# Reshaping a nanobody against adenine phosphoribosyltransferase

The target was adenine phosphoribosyltransferase from *Calicophoron daubneyi*.

Target sequence: MSTDQCTSETSGSTGVQNGENNDQIAQINAAVGIVPDFPKPGIQFRDIFGIFKDPLVTQNLIDELMLLISKNVLSTNSKIDAVLGLDARGFLLGPVLALNLKCAFVPIRKVGKLPGNCFSTSYDLEYGSATVEIQADGLRQGDQVIIFDDVLATGGTVRAATDLVRKCGANPMAAIFIIELNELEGRKKIESADVSVHSLIKY

Starting nanobody, numbered sequentially: QVQLQESGGGLVQPGGSLRLSCAASGSSISNVFIGWYRQAPGKQREPVAISDVFGNPYYAEPVKGRFTISRDNAQNKVYLQMNSLKPEDTAVYYCWLNNQPQGIPSWGQGTQVTVSS

The two are predicted to dock like this:
Amino acid sequence: MSTDQCTSETSGSTGVQNGENNDQIAQINAAVGIVPDFPKPGIQFRDIFGIFKDPLVTQNLIDELMLLISKNVLSTNSKIDAVLGLDARGFLLGPVLALNLKCAFVPIRKVGKLPGNCFSTSYDLEYGSATVEIQADGLRQGDQVIIFDDVLATGGTVRAATDLVRKCGANPMAAIFIIELNELEGRKKIESADVSVHSLIKY
Amino acid sequence: QVQLQESGGGLVQPGGSLRLSCAASGSSISNVFIGWYRQAPGKQREPVAISDVFGNPYYAEPVKGRFTISRDNAQNKVYLQMNSLKPEDTAVYYCWLNNQPQGIPSWGQGTQVTVSS
Repeated sequence: MSTDQCTSETSGSTGVQNGENNDQIAQINAAVGIVPDFPKPGIQFRDIFGIFKDPLVTQNLIDELMLLISKNVLSTNSKIDAVLGLDARGFLLGPVLALNLKCAFVPIRKVGKLPGNCFSTSYDLEYGSATVEIQADGLRQGDQVIIFDDVLATGGTVRAATDLVRKCGANPMAAIFIIELNELEGRKKIESADVSVHSLIKY
Repeated sequence: QVQLQESGGGLVQPGGSLRLSCAASGSSISNVFIGWYRQAPGKQREPVAISDVFGNPYYAEPVKGRFTISRDNAQNKVYLQMNSLKPEDTAVYYCWLNNQPQGIPSWGQGTQVTVSS
């Protein structure tokens, strides 16, 4: 995937605004780099790779994501059959979450990068379109799934992923993110498809 | 149909300790998510300490280092040892489990913990 952050024009200085416990979130947030003008001028890229340089911060992130999923998904009458990770940064922790949830991990990739028979769907970009795919046997009809990625920006890729899950006959219950960029309103795009959105850090 | 019964709540002074216990009946806890949520007045119910299906613990930041979750799978019980209690820990504490992959959550009735002088 290209970066979903390519349209961000908002300063990253707002920080965490909710009233939840902030010490672990603050450590995670402090490890996120901000790289201006990447990959294009005007983009303020949120670089999560700094988190993985410190195994204690990485463990704190996993703990927080597991608690977020427990609160918003497992606490209800919902099963989780799979975690879907979006190409490529959703693959970094997606399998860890799936392992800890005792469910499958299924990648969603740009067209042409998965072997075997795939379902695909396209979504619009500013210029042209992008296509994502899932292996046709990756999900079963009736599977209840969550979608994971590192950053929610405009929500285009995640919205396409929800459509792809439904094309497989499965149900996307929720989308889980480390970072949400509020000004890009990606949450609304995903929620309009009846998929709840949960994020640890909102800017 | 798993049934959960909490015990061990009560009134304690700041800095004190309590140990909550949850007895499960109707099914084994060996392969479930199990743990503790709490709800303070006027607040959302929040996870406090969760043990995943492999027994790995996850702690909410306000309790990390002070609370310890443990399982006794043979006795079908889960515990929450709460040390260095603060007034902010005052809440109703709920035992909870989810039996992945079936995904059917069960909740206890709750036990009150009050931390005040």

Every structure and binding effect described here was predicted by computation rather than measured.

## The CDR2 and CDR3 loops

Round 1 changed the binder's valine 53 to threonine and glycine 103 to leucine. Val53 had rested on target Lys102, while Gly103 grazed target Asn77, Ser78 and Lys79. The pair scored below the starting design. Thr53 kept its contact and Leu103 remained peripheral, leaving the cause unclear.

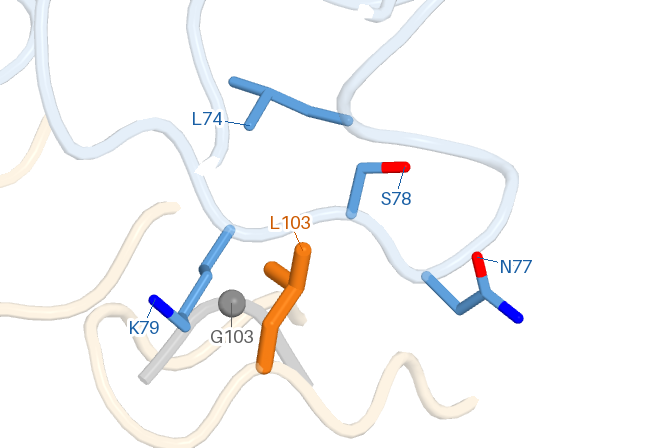
Glycine 103 to leucine, with the old residue gray, the new one orange and target Leu74, Asn77, Ser78 and Lys79 blue. Only one of the repeated predictions is pictured each time, with dashes for its possible hydrogen bonds; the text counts only contacts that most of the models share.

Round 2 mutated glycine 103 to lysine, at the fringe of the same target loop. A large predicted loss followed. The variant could not be placed confidently on the target, so no contacts were available to explain it.

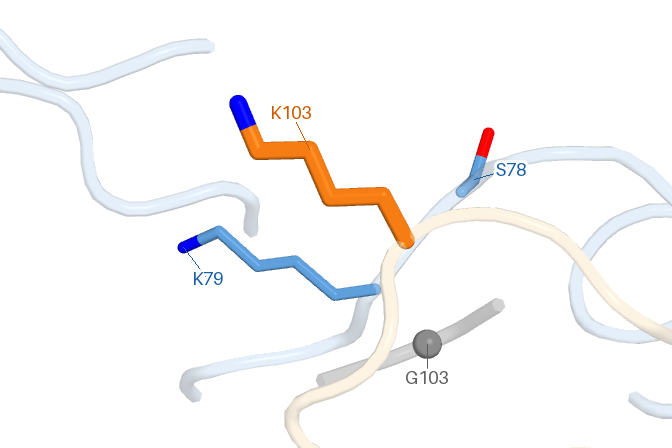
Glycine 103 to lysine, overlaid on the earlier pose beside target Ser78 and Lys79.

Round 3 changed isoleucine 50 to tyrosine, replacing a side chain that only brushed the target's helical Leu67 and Ser70. This scored far below the incumbent, still the starting design. No reliable complex emerged; the ring may have been too bulky to fit against the helix.

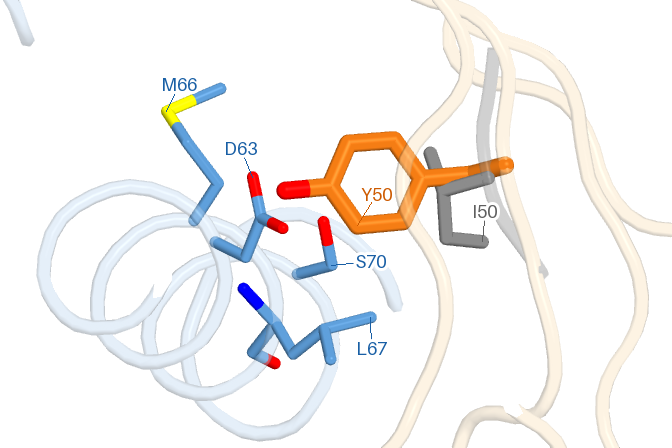
Isoleucine 50 to tyrosine, overlaid on the earlier pose near target Asp63, Met66, Leu67 and Ser70.

In round 4, the mutation was phenylalanine 54 to tyrosine, where the ring had lain against target Leu99. It brought a predicted gain and was kept. Tyr54 hydrogen-bonded to the backbone of Leu99 and leaned on target Asn100, suggesting that the added hydroxyl had found a polar partner.

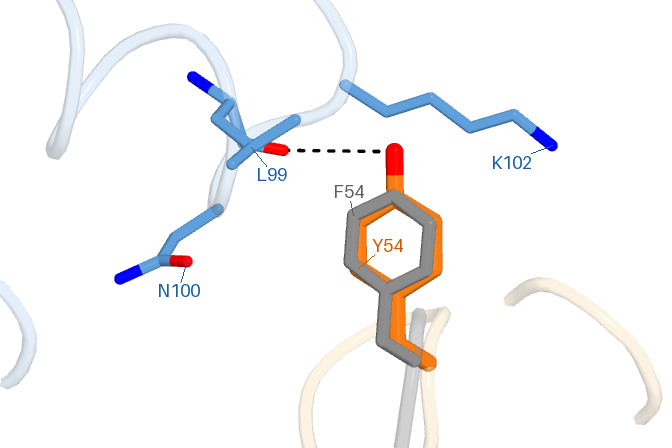
Phenylalanine 54 to tyrosine, with target Leu99, Asn100 and Lys102.

Round 5 converted proline 105 to serine in CDR3. The proline had sat against target Ser75, Thr76 and Asn77. The variant scored above the incumbent and replaced it. Ser105 hydrogen-bonded to the backbone of target Leu74 and, through its own backbone, to Asn77, while binder Asn98 and Gln100 gained bonds to the backbone of target Ser78. Serine offers a hydroxyl, a backbone NH and flexibility that proline lacks, which probably helped the loops pair.

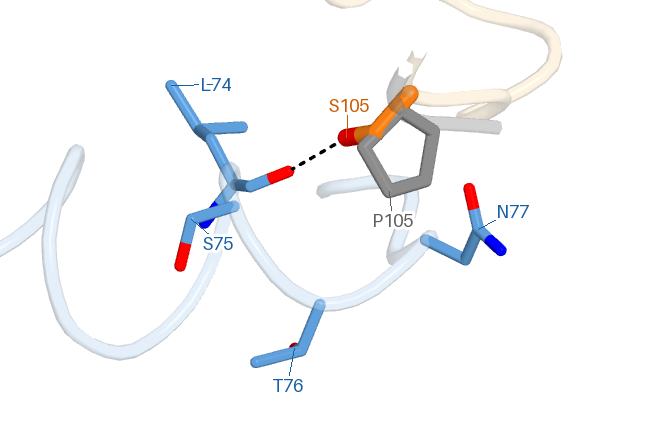
Proline 105 to serine, with target Leu74 through Asn77.

## CDR2 against the target helices

Round 6 combined tyrosine 58 to phenylalanine with serine 105 to asparagine. Tyr58 had covered target Asp63, Met66 and Leu67 and hydrogen-bonded to Asn100; Ser105 had bonded to target Leu74 and Asn77. The result was a predicted loss. Phe58 kept the packing without the hydrogen bond, and Asn105 bonded to target Asn77 and the Ser75 backbone. Either mutation, or their combination, could have been responsible.

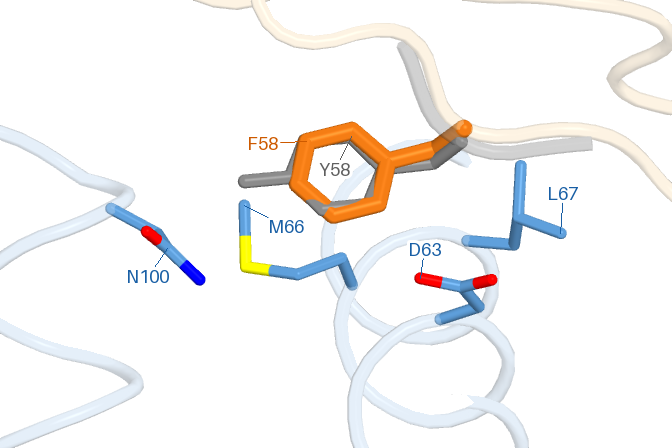
Tyrosine 58 to phenylalanine, with target Asp63, Met66, Leu67 and Asn100.

Round 7 tested tyrosine 58 to phenylalanine alone, removing the hydroxyl that reached target Asn100. It scored level with the incumbent and was not kept. The ring touched target Asp63, Met66 and Asn100, so the hydroxyl seemed dispensable here. The previous loss therefore probably involved Asn105, alone or with Phe58.

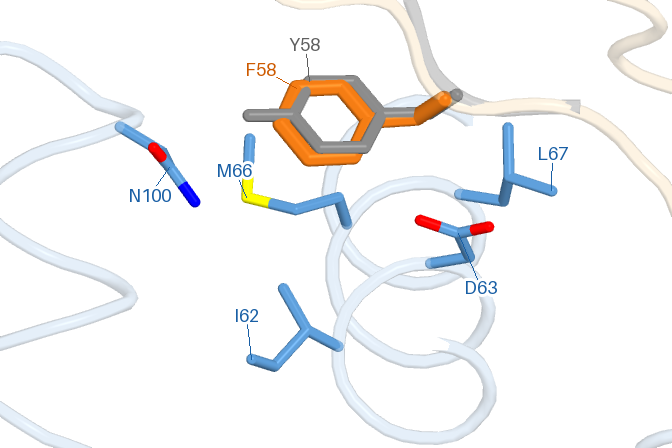
Tyrosine 58 to phenylalanine, among target Ile62, Asp63, Met66, Leu67 and Asn100.

Round 8 paired isoleucine 50 to methionine with aspartate 52 to glutamate. By now Ile50 rested on target Leu67, while Asp52 skimmed target Asn100. The predicted loss was large. Met50 shifted to target Ser70, Glu52 gained nothing, and binder Glu46 lost its salt bridge to target Lys71. One or both longer side chains may have displaced the binder.

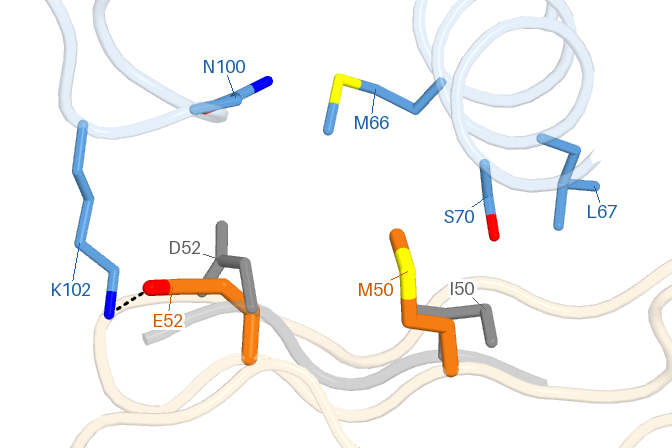
Isoleucine 50 to methionine and aspartate 52 to glutamate, near target Leu67, Ser70 and Asn100.

Round 9 changed valine 53 to proline at the contact with target Lys102. The prediction hardly moved, and valine stayed. Pro53 preserved the contact, suggesting that another compact nonpolar residue could serve.

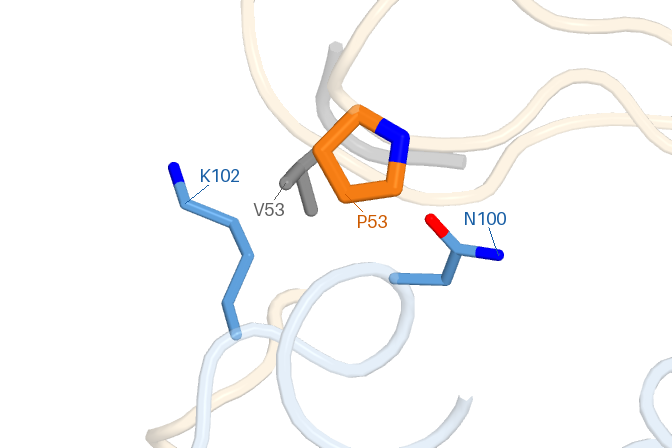
Valine 53 to proline, with target Asn100 and Lys102.

Round 10 mutated aspartate 52 to histidine, where the aspartate had lightly touched target Asn100. The design scored far below the incumbent. It had no dependable binding pose, perhaps because the site lacked room for a ring.

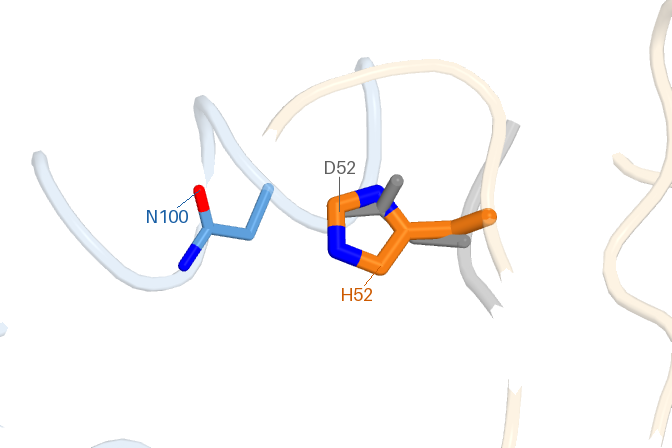
Aspartate 52 to histidine, overlaid on the earlier pose beside target Asn100.

## CDR3 beside the target loop

Round 11 repeated glycine 103 to lysine, now in an incumbent whose Gly103 shared a backbone-to-backbone hydrogen bond with target Ser78. The two scored about equally, and glycine remained. Lys103 exchanged that bond for packing against target Lys79. The contrast with round 2 suggested that tolerance of lysine depended on the mutations adopted since.

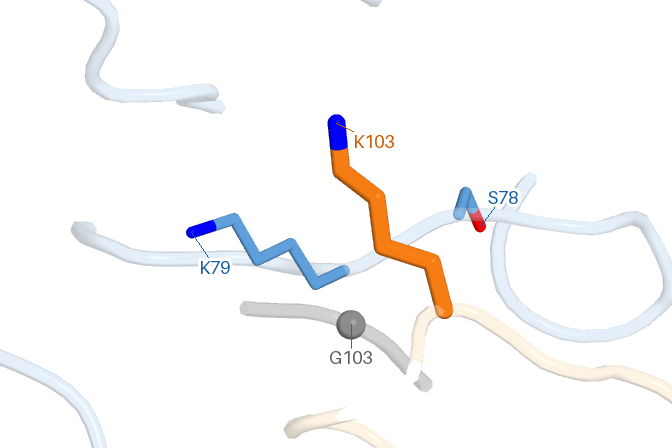
Glycine 103 to lysine, with target Ser78 and Lys79.

Round 12 changed glycine 103 to valine, at the same backbone link to target Ser78. This gave a predicted loss. Val103 lay against target Ser78 and Lys79 without the bond. Because lysine had also given up that bond, valine's branching, which restricts the backbone, was a likelier cause.

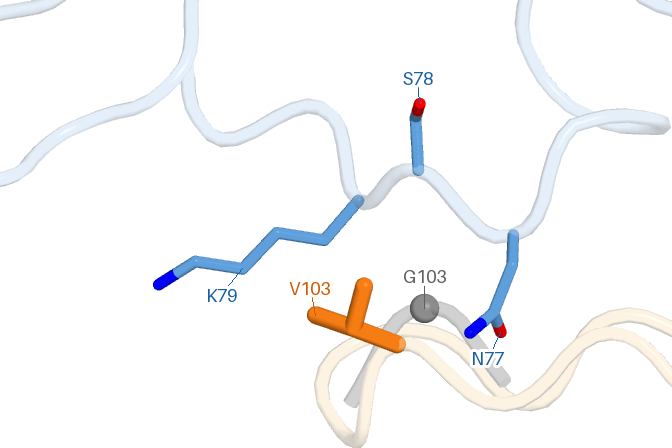
Glycine 103 to valine, with target Asn77, Ser78 and Lys79.

Round 13 took proline 101 to leucine, at a binder position in marginal contact with target Lys79. The outcome was essentially unchanged, and the incumbent stood. The leucine found no lasting partner, so its hydrophobic surface apparently went unused.

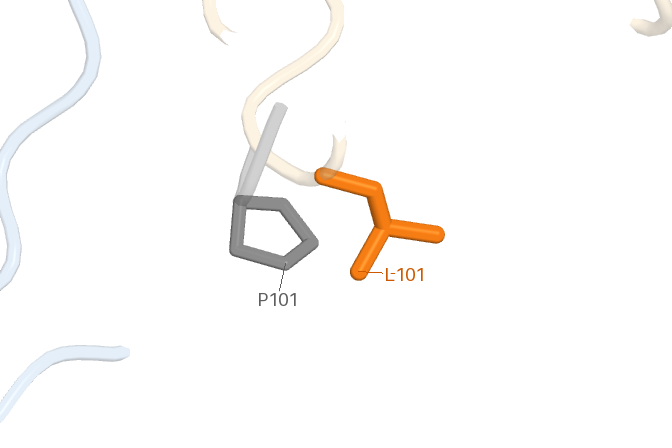
Proline 101 to leucine, with no target residue near enough to draw.

## Around target Lys79, Asn100 and Lys102

Round 14 joined tyrosine 58 to phenylalanine with glycine 103 to lysine. The old residues had hydrogen-bonded to target Asn100 and Ser78, respectively. Although each mutation had been neutral in this incumbent, together they produced a large predicted loss. Both bonds vanished, and Lys103 lay near the positive charge of target Lys79. Repulsion may have compounded the removal of two anchors.

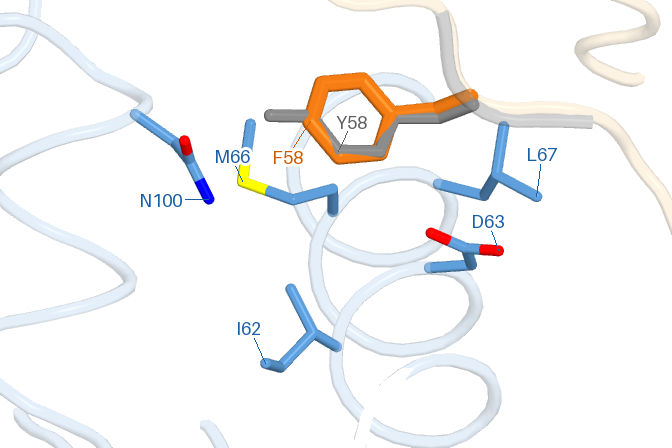
Tyrosine 58 to phenylalanine, beside target Ile62, Asp63, Met66, Leu67 and Asn100.

Round 15 changed aspartate 52 to asparagine and proline 101 to glutamate. The originals had only grazed target Asn100 and Lys79, respectively. With a predicted gain, the pair became the incumbent. Asn52 hydrogen-bonded to the backbone of Asn100, Glu101 made no stable contact, and binder Tyr54 lost its bond to target Leu99. An amide can donate a hydrogen bond where a carboxylate cannot, a plausible explanation, although neither mutation was tested alone.

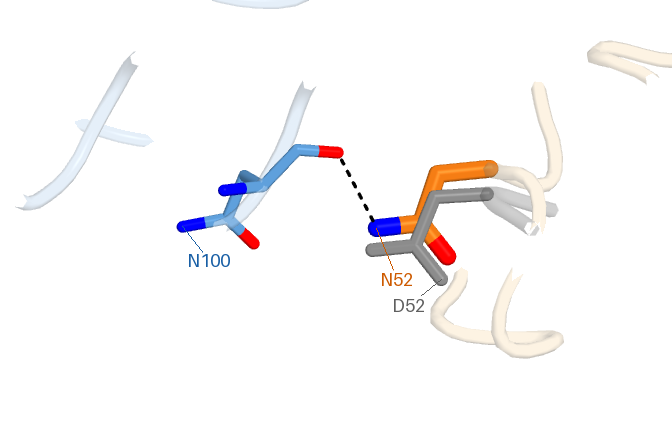
Aspartate 52 to asparagine, with target Asn100.

Round 16 mutated asparagine 31 to tyrosine in CDR1, where the asparagine had hydrogen-bonded to target Lys102. It scored on a par with the incumbent and was not adopted. Tyr31 scarcely reached the lysine, implying that the bond contributed little.

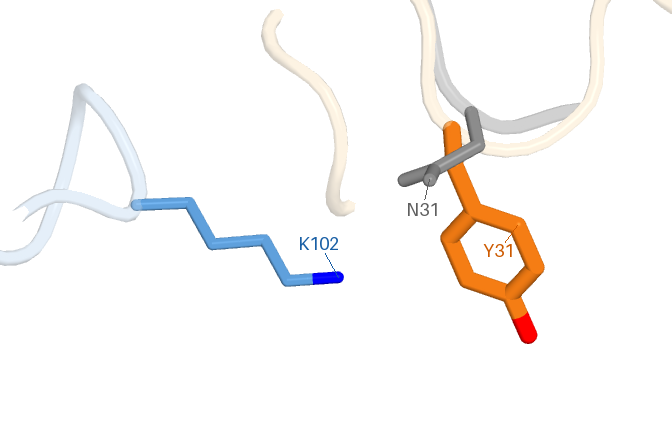
Asparagine 31 to tyrosine, with target Lys102.

## The whole interface

The best design came from round 15. It carried Asn52, Tyr54, Glu101 and Ser105 and scored far above the start.

Final sequence: QVQLQESGGGLVQPGGSLRLSCAASGSSISNVFIGWYRQAPGKQREPVAISNVYGNPYYAEPVKGRFTISRDNAQNKVYLQMNSLKPEDTAVYYCWLNNQEQGISSWGQGTQVTVSS

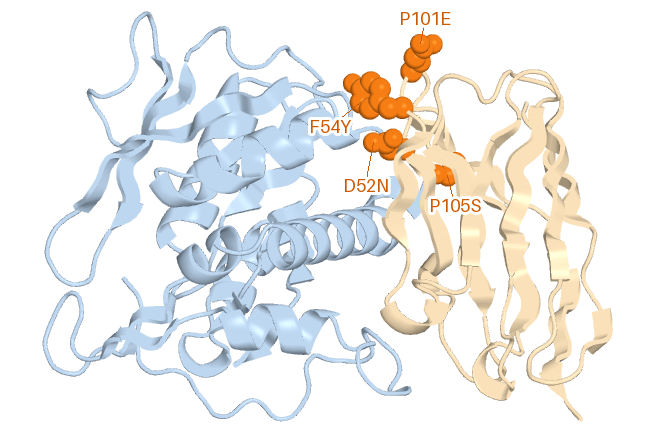
The final complex, with the target pale blue, the binder pale orange and the mutated side chains as orange spheres.

The predictions favored nonpolar and aromatic packing on the target helices: binder Pro47, Ile50 and Tyr58 against target Leu67, and binder Phe33, Tyr37, Trp96 and Trp107 around target Leu74 and Ser75. Binder Glu46 and Lys64 added salt bridges to target Lys71 and Asp63. Of these binder positions, only 50 and 58 were varied.

Around that core, predicted gains accompanied hydrogen-bond donors that reached the target's backbone: serine at 105, asparagine at 52 (introduced with Glu101) and tyrosine at 54, although the tyrosine ended up resting on target Lys102 instead. Binder Asn98, Gln100 and Gly103 also bonded to the backbone of the target loop.

The predictions argued against longer or bulkier residues at binder positions 50 and 52, against replacing Gly103, and against assuming that two separately harmless mutations would be harmless together.